# Substitutions in a nanobody against a protein arginine phosphatase

The target is a low molecular weight protein arginine phosphatase from Oscillospiraceae: MNHILVICSGNICRSPMAEGIIKKIISDFSIPDTMVSSAGLSAYDGEPASEYAIEALEEIGIDIKSHRSRRVMKQDLDEADCIYVMTEQHKNVIIDAVPETENKIVVMEIADPFGQSLAKYRLCCAQMVDYFKKELAVDSL

The starting binder is a nanobody (VHH): EVQLVESGGGLVQTGDSLRLSCAASGSDFSFGDMAWFRQAPGKQRELVARVDFDGAARYADFAKVRFTISRDTAKQTVYLQMSSLRPEDTAVYYCAVAQDMNEYWGQGTQVTVSS

This is the structural model for those sequences.
């Protein structure tokens, strides 16, 4: 697996958090030949991550202040080896646009913390850490 | 063809209120994100406010107290209620919609706030 792509709607909450978390896991466990990026299905280009997303990750030593949102492009989907999305609706939108990506898409089922408390962002963060440690096989024997 | 039509801009005095409207047509935007951006002369375009299809809103820091975004999904229309306007709010205000790996932009409406 060379290229991981994480997609949410706005690319300001869940997917920038996931990108930061995956980068830290790759670094901490010296996972070779792996890259990660994030994008949004309903994103406006150039927006920073939400303040609560930045704060939740900072609490665990991950800095995403330089993140700028971007719209997902067909090239991103084509180049990805694995695509993580948050909901089945996200998957359906991608498949409708680029049907050949279906076999690369994994639905995570992570609830949207947008517009909610910092505690919800912390919960989202913890869920993603646990998810990606298992997914990247660093939580196994 | 997708069209975004802004209205409600104009020349006002410091302290006045304005309500901007933007009607989107040419596609079903029921699951889209709708937003207002602005661009003052010599500055980069900046987000003012955005509202998700579920009604969740996010505001720039300068807008949190004085501006309110809302949408009417049935009319595919987004509104920006601006209160306590200041000369620094002078800009072209753009309506935007983001959905399904696309973003669409209106032509912009001028808001000018005189002292």
């Amino acid at each position: 697996m060379n290229h991981i792509l994480v997609i949410c709607s706005g690319n300001i909450c869940r997917s920038p958090m996931a990108e930061g978390i995956i980068k830290k896991i790759i670094s901490d466990f010296s996972i070779p030949d792996t890259m990660v990026s994030s994008a949004g299905l309903s994103a406006y280009d150039g927006e920073p991550a939400s303040e609560y997303a930045i704060e939740a990750l900072e609490e665990i030593g991950i800095d995403i202040k330089s993140h700028r949102s971007r719209r997902v492009m067909k090239q991103d989907l084509d180049e990805a080896d694995c695509i993580y999305v948050m909901t089945e609706q996200h998957k359906n939108v991608i498949i409708d646009a680029v049907p050949e990506t279906e076999n690369k898409i994994v639905v995570m089922e992570i609830a949207d913390p947008f517009g909610q408390s910092l505690a919800k962002y912390r919960l989202c963060c913890a869920q993603m850490v646990d998810y990606f440690k298992k997914e990247l096989a660093v939580d196994s024997l | 063809e997708v069209q975004l039509v802004e209205s409600g801009g104009g020349l006002v005095q410091t302290g006045d209120s304005l309500r901007l409207s933007c009607a989107a047509s040419g596609s079903d935007f029921s699951f889209g994100d709708m937003a207002w951006f602005r661009q003052a002369p010599g500055k980069q375009r900046e987000l003012v406010a955005r509202v998700d299809f579920d009604g969740a809103a996010r505001y720039a820091d300068f807008a949190k107290v004085r501006f309110t975004i809302s949408r009417d999904t049935a009319k595919q229309t987004v509104y920006l209620q601006m209160s306590s306007l200041r000369p620094e709010d002078t800009a072209v205000y753009y309506c935007a919609v983001a959905q399904d790996m696309n973003e669409y932009w209106g032509q912009g409406t001028q808001v000018t706030v005189s002292s």

Numbering is sequential along each chain and follows no antibody scheme. All structures and binding effects are computed rather than measured, and may be mistaken.

The site consists mostly of target loops. One stretch runs from Leu41 through Tyr44 to Glu47 and Pro48, and is joined by Ile12 and Phe114 near the binder's CDR2 and by Arg71 and Val72 near its CDR3.

## CDR1 and CDR2 at Tyr44, Asp112 and Phe114

Introducing p.Asp33Thr into the binder decreases its predicted affinity for the target. In the starting design, Asp33 of CDR1 lies against target Tyr44 and hydrogen-bonds to it through both backbone and side chain. The threonine variant yields no reliable model of the complex, so the cause is unresolved.

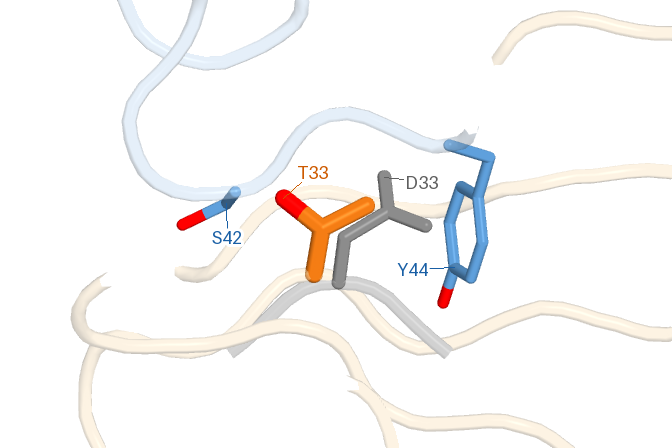
The p.Asp33Thr substitution near target Ser42 and Tyr44, with the old side chain gray, the new one orange and target residues blue. Only one of the repeated predictions is pictured each time, with dashes for its possible hydrogen bonds; the description keeps to bonds found in a majority of the models.

The substitution p.Asp52Ala in the binder is expected to lower affinity. Asp52 of CDR2 sits near target Asp112, and alanine would remove that pairing of like charges. The variant cannot be placed with confidence, however, and the known contact does not explain the loss.

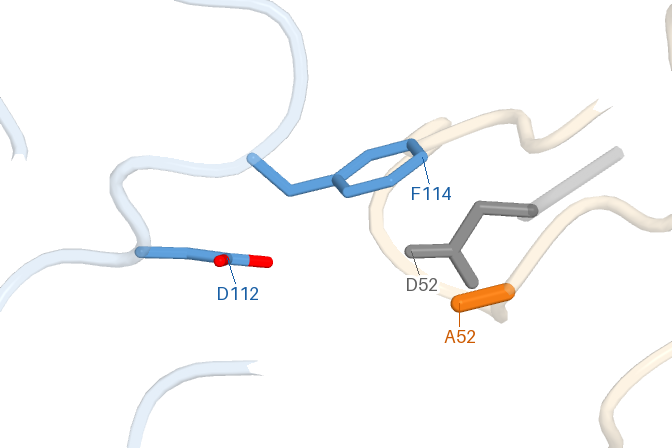
The p.Asp52Ala substitution with target Asp112 and Phe114.

If p.Ala56Phe is engineered into this binder, the target is predicted to find it a looser partner. Ala56 of CDR2 rests against target Phe114. Two aromatic rings could stack, but no dependable pose emerges, suggesting that this position suits a small side chain. The starting sequence remains the working design.

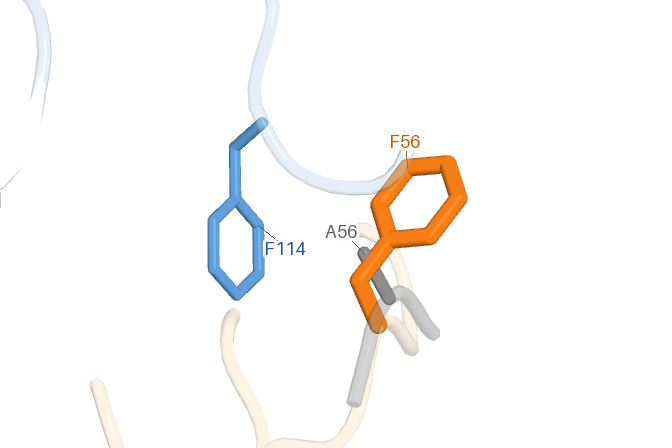
The p.Ala56Phe substitution beside target Phe114.

## CDR3 at Asp45 and Arg71

In the p.Glu103Gln variant, predicted recognition of the target is far better. Binder Glu103 forms a salt bridge with target Arg71 but also lies near the negatively charged Asp45. Gln103 gives up the salt bridge, stays against Arg71, and hydrogen-bonds to target Asp45 and the backbone of Ala43. The neutral amide can donate hydrogen bonds where a carboxylate cannot, which probably turns a repulsive neighbor into a partner. This becomes the working design.

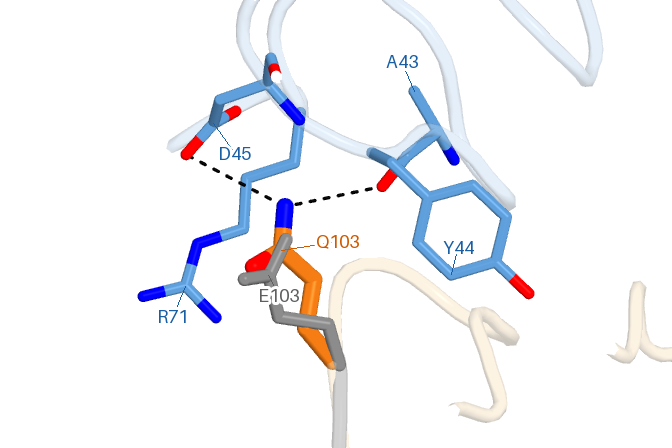
The p.Glu103Gln substitution among target Ala43, Tyr44, Asp45 and Arg71.

## Along the loop from Ser42 to Pro48

Taken together, p.Asp33Ile, p.Arg58Gln and p.Ala98Ser amount to a predicted improvement. Binder Ile33 loses the side-chain hydrogen bond to target Tyr44, keeps the backbone one, and contacts both Tyr44 and Ser42. In CDR2, Gln58 replaces arginine's salt bridge to target Glu47 with a hydrogen bond, retaining contact with Ile12, Phe114 and the Pro48 backbone. In CDR3, Ser98 offers a hydroxyl to the backbone of target Ser42 and bonds to Tyr44 through its own backbone, although alanine's contact with Ala43 disappears.

Elsewhere, binder Arg50 shifts from target Tyr44 to Ile12 and Phe114, binder Asp100 moves its backbone hydrogen bond from Leu41 to Ser42, and binder Gln103 leaves Arg71. A closer fit to the loop may explain the gain, but no substitution can be credited individually. All three are carried forward.

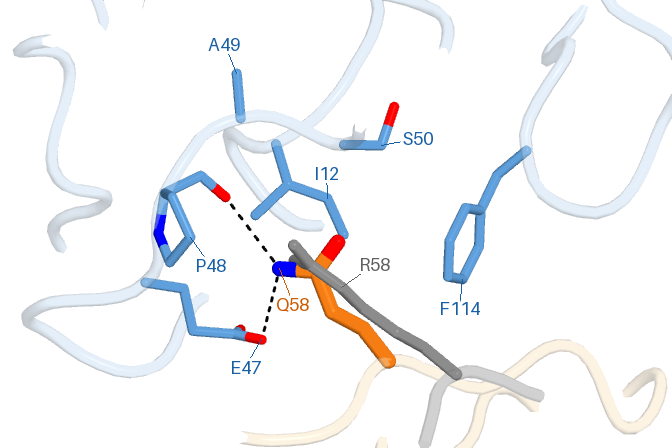
The p.Arg58Gln substitution with target Ile12, Glu47, Pro48 and Phe114.

Introducing p.Met34Trp and p.Val97Phe decreases modelled affinity. Binder position 34 in CDR1 only grazes target Tyr44 with either side chain, while position 97 in CDR3 goes from marginal contact to a backbone hydrogen bond with it. However, binder Gln58 loses its hydrogen bonds to target Glu47 and Pro48, and framework Asp61 approaches the like charge of target Glu51. The bulkier residues may shift how the nanobody sits, and neither is kept.

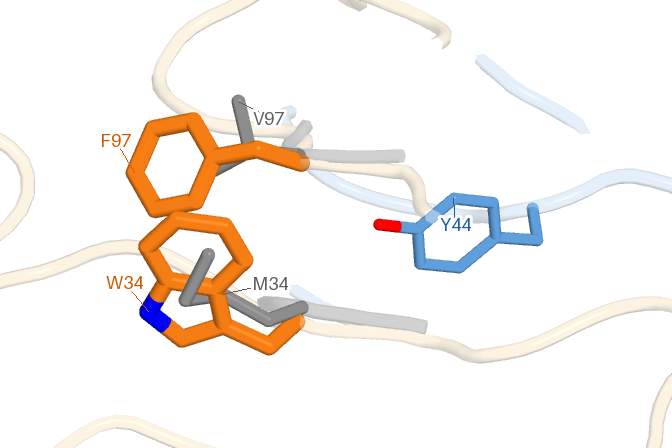
The p.Val97Phe and p.Met34Trp substitutions with target Tyr44.

## CDR2 and the rim of the interface

The pair p.Phe53His and p.Asp54Asn is expected to raise affinity. Neither CDR2 position touches the target consistently, before or after, and binder Arg50 loses its contact with target Phe114. The pair makes the loop less hydrophobic at one position and removes a negative charge at the other, but the contacts do not account for the gain. Both substitutions enter the working design.

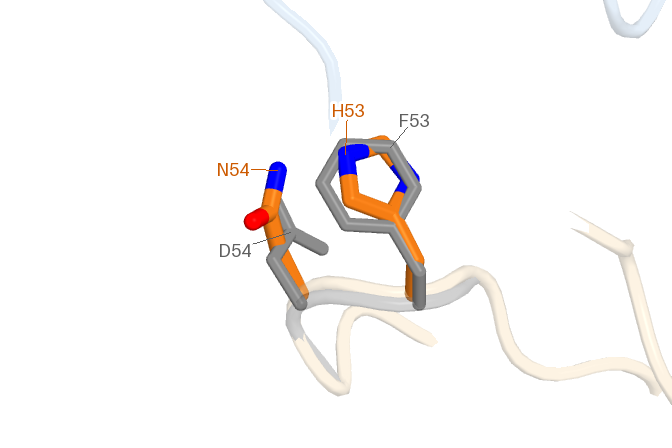
The p.Phe53His and p.Asp54Asn substitutions, with no target residue close enough to be drawn.

If p.Ala56Leu and p.Asn102Lys are engineered into this binder, it is predicted to be a looser partner. Leu56 extends alanine's contact with target Phe114 to Gly115. In CDR3, Asn102 brushes target Arg71, whereas Lys102 has no persistent contact. Either bulk at position 56 or a positive charge near Arg71 could be responsible, and the pair is dropped.

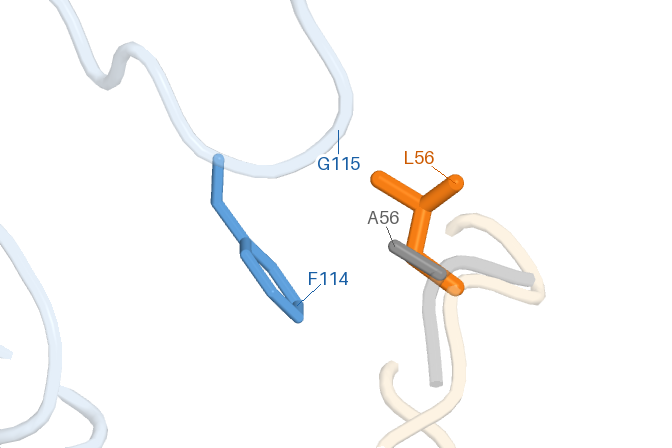
The p.Ala56Leu substitution with target Phe114 and Gly115.

## Positions around Tyr44, Glu47 and Phe114

In the variant combining p.Ile33Arg, p.Ala96Val and p.Ser98Glu, predicted recognition is far poorer. The three original binder residues all lie against target Tyr44 and hydrogen-bond to it through their backbones. Every replacement is larger, two are charged, and no trustworthy complex results. Crowding around the tyrosine is a plausible cause, though the individual effects cannot be separated.

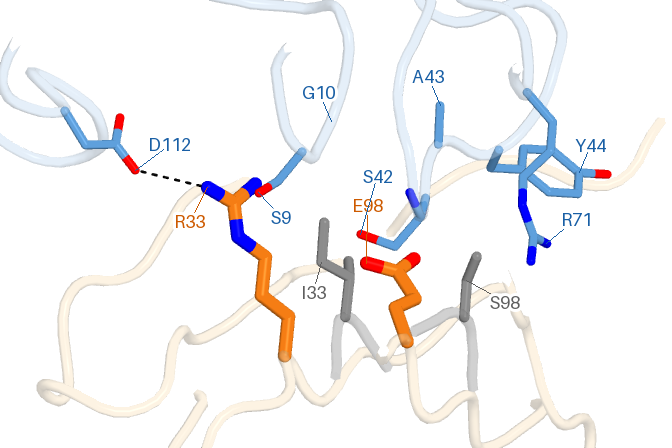
The p.Ile33Arg and p.Ser98Glu substitutions with target residues including Ser42, Tyr44, Arg71 and Asp112.

For p.Ala56Arg, the prediction is a setback. Like leucine, arginine reaches target Gly115 as well as Phe114, yet the added contact brings no advantage. Designs with aromatic, aliphatic and charged replacements all fare worse, which points to size as the shared problem. Ala56 stays.

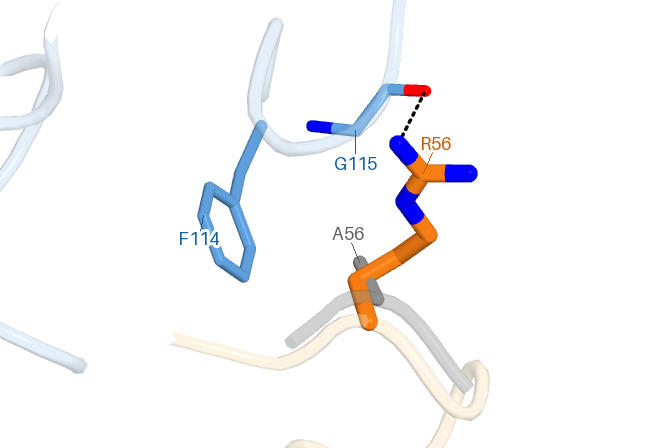
The p.Ala56Arg substitution with target Phe114 and Gly115.

Introducing p.Gln58Trp greatly decreases predicted affinity. Binder Gln58 touches target Ile12 and hydrogen-bonds to Glu47 and the Pro48 backbone. Tryptophan lies against Glu47 and Pro48 without either bond. Binder Leu47 also loses its packing against target Glu47, as does binder Arg50 against Ile12 and Glu47. The large ring appears both to sacrifice polar contacts and to displace its neighbors.

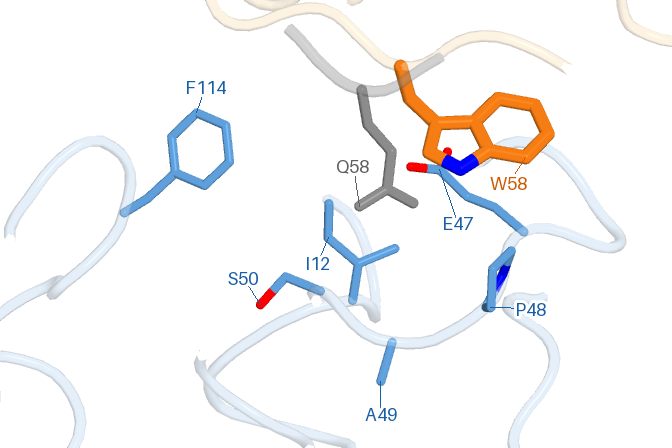
The p.Gln58Trp substitution with target Ile12, Glu47, Pro48 and Phe114.

The combination of p.Ile33Val, p.Arg50Asp and p.Ser98Trp is expected to lower affinity sharply. In the working design, Ile33 and Ser98 contact target Ser42 and Tyr44, while Arg50 of CDR2 touches target Ile12 and forms a salt bridge with Glu47. The variant has no reliable pose. Aspartate might repel Glu47 and tryptophan might crowd the loop, but neither effect is isolated.

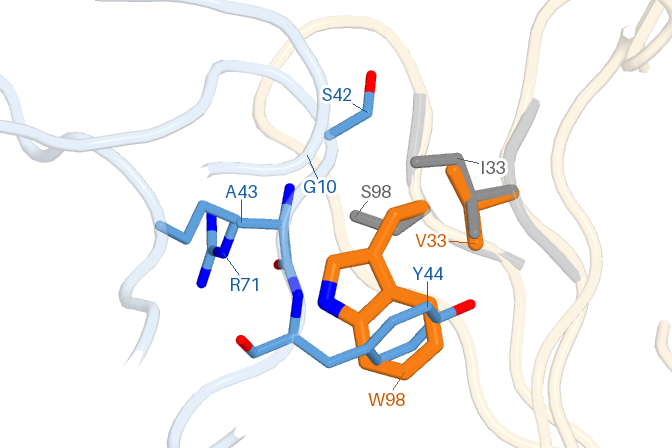
The p.Ser98Trp and p.Ile33Val substitutions, laid onto the earlier design's pose, near target Ser42, Ala43, Tyr44 and Arg71.

If p.Ala35Ser is engineered into this binder, the target is predicted to find it a much looser partner. The methyl group of Ala35 in CDR1 meets target Tyr44, and with serine the binding arrangement becomes uncertain. A hydroxyl is costly to bury without a partner, so the result suggests a snug, nonpolar spot. The working design is unchanged.

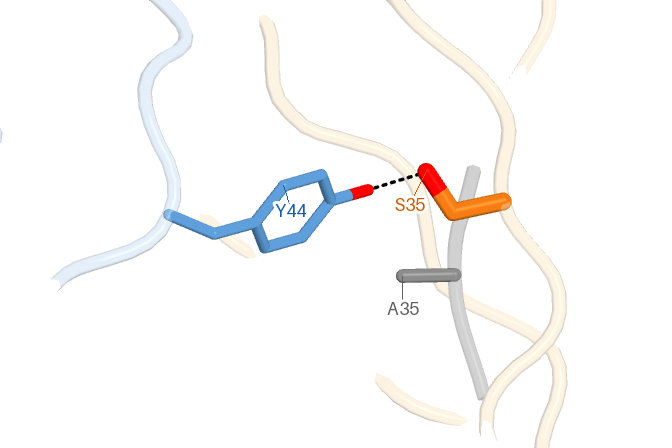
The p.Ala35Ser substitution beside target Tyr44.

In the p.Arg50Leu variant, predicted recognition is essentially intact. Leucine gives up the contact with target Ile12 and the salt bridge to Glu47, settling against Phe114 instead. Binder Gln58 also gains contact with Phe114 while losing its hydrogen bond to Glu47. New nonpolar packing may offset the lost polar interactions. With no clear gain, the working design keeps Arg50.

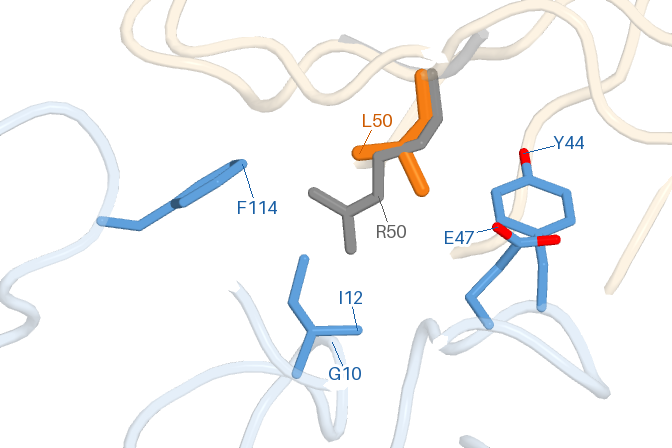
The p.Arg50Leu substitution with target Ile12, Tyr44, Glu47 and Phe114.

Taken together, p.Asp52His, p.Ser98Arg and p.Asn102Phe are a large predicted setback. Beforehand, binder Asp52 touches target Phe114 near Asp112, Ser98 bonds to target Ser42 and Tyr44, and Asn102 grazes target Arg71. The new contacts cannot be assigned reliably. The loss fits the other designs with a large residue at position 98, although each also carries further substitutions. None of the three is kept.

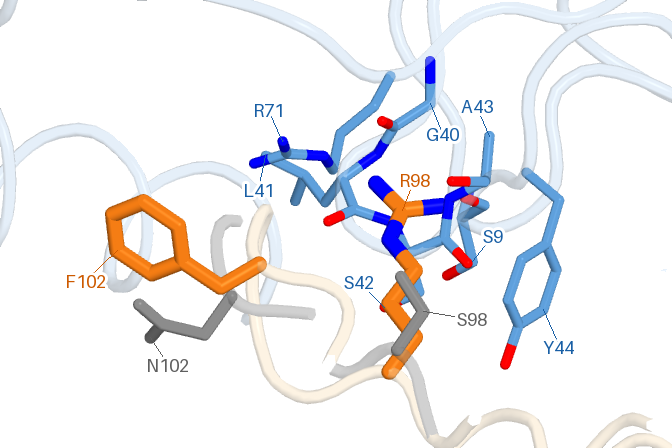
The p.Ser98Arg and p.Asn102Phe substitutions, laid onto the earlier design's pose, near target Leu41, Ser42, Tyr44 and Arg71.

## The whole interface

The best design carries p.Asp33Ile, p.Phe53His, p.Asp54Asn, p.Arg58Gln, p.Ala98Ser and p.Glu103Gln, and is predicted to bind far better than the start.

Its sequence is: EVQLVESGGGLVQTGDSLRLSCAASGSDFSFGIMAWFRQAPGKQRELVARVDHNGAAQYADFAKVRFTISRDTAKQTVYLQMSSLRPEDTAVYYCAVSQDMNQYWGQGTQVTVSS

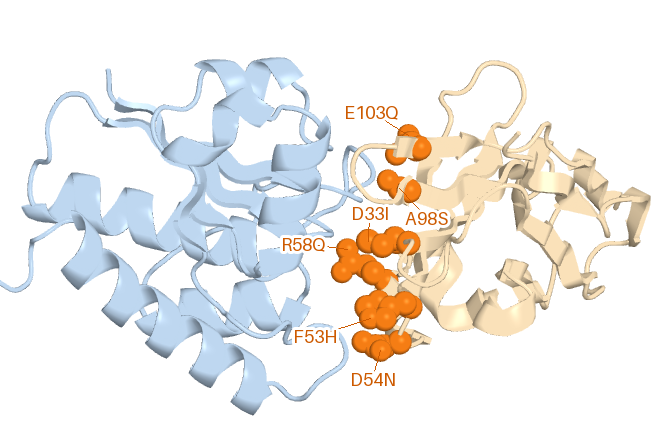
The final complex, with the target pale blue, the binder pale orange and side chains that differ from the start as orange spheres.

The predictions favor a close fit around target Tyr44, supplied by binder Ile33, Ala35, Phe37, Ala96 and Ser98. Position 35 does best small and nonpolar, and the combined substitutions suggest keeping 96 and 98 small too. The clearest single gain comes from a neutral amide in place of an acid at position 103, which in the final model bonds to the target's Ala43 backbone and touches Tyr44. Binder Asp100 and Met101 hold target Ser42 and Leu41, and binder Lys64 pairs with target Glu51, although these positions are untested.

In CDR2, the predictions favor alanine at 56 against target Phe114, a hydrogen-bonding side chain such as glutamine at 58, retention of Asp52, and His53 with Asn54 as a pair. Position 50 accepts arginine or leucine. They disfavor larger residues at 56, tryptophan at 58, threonine at 33, a hydroxyl at 35, and combinations that bring large or charged side chains against target Tyr44.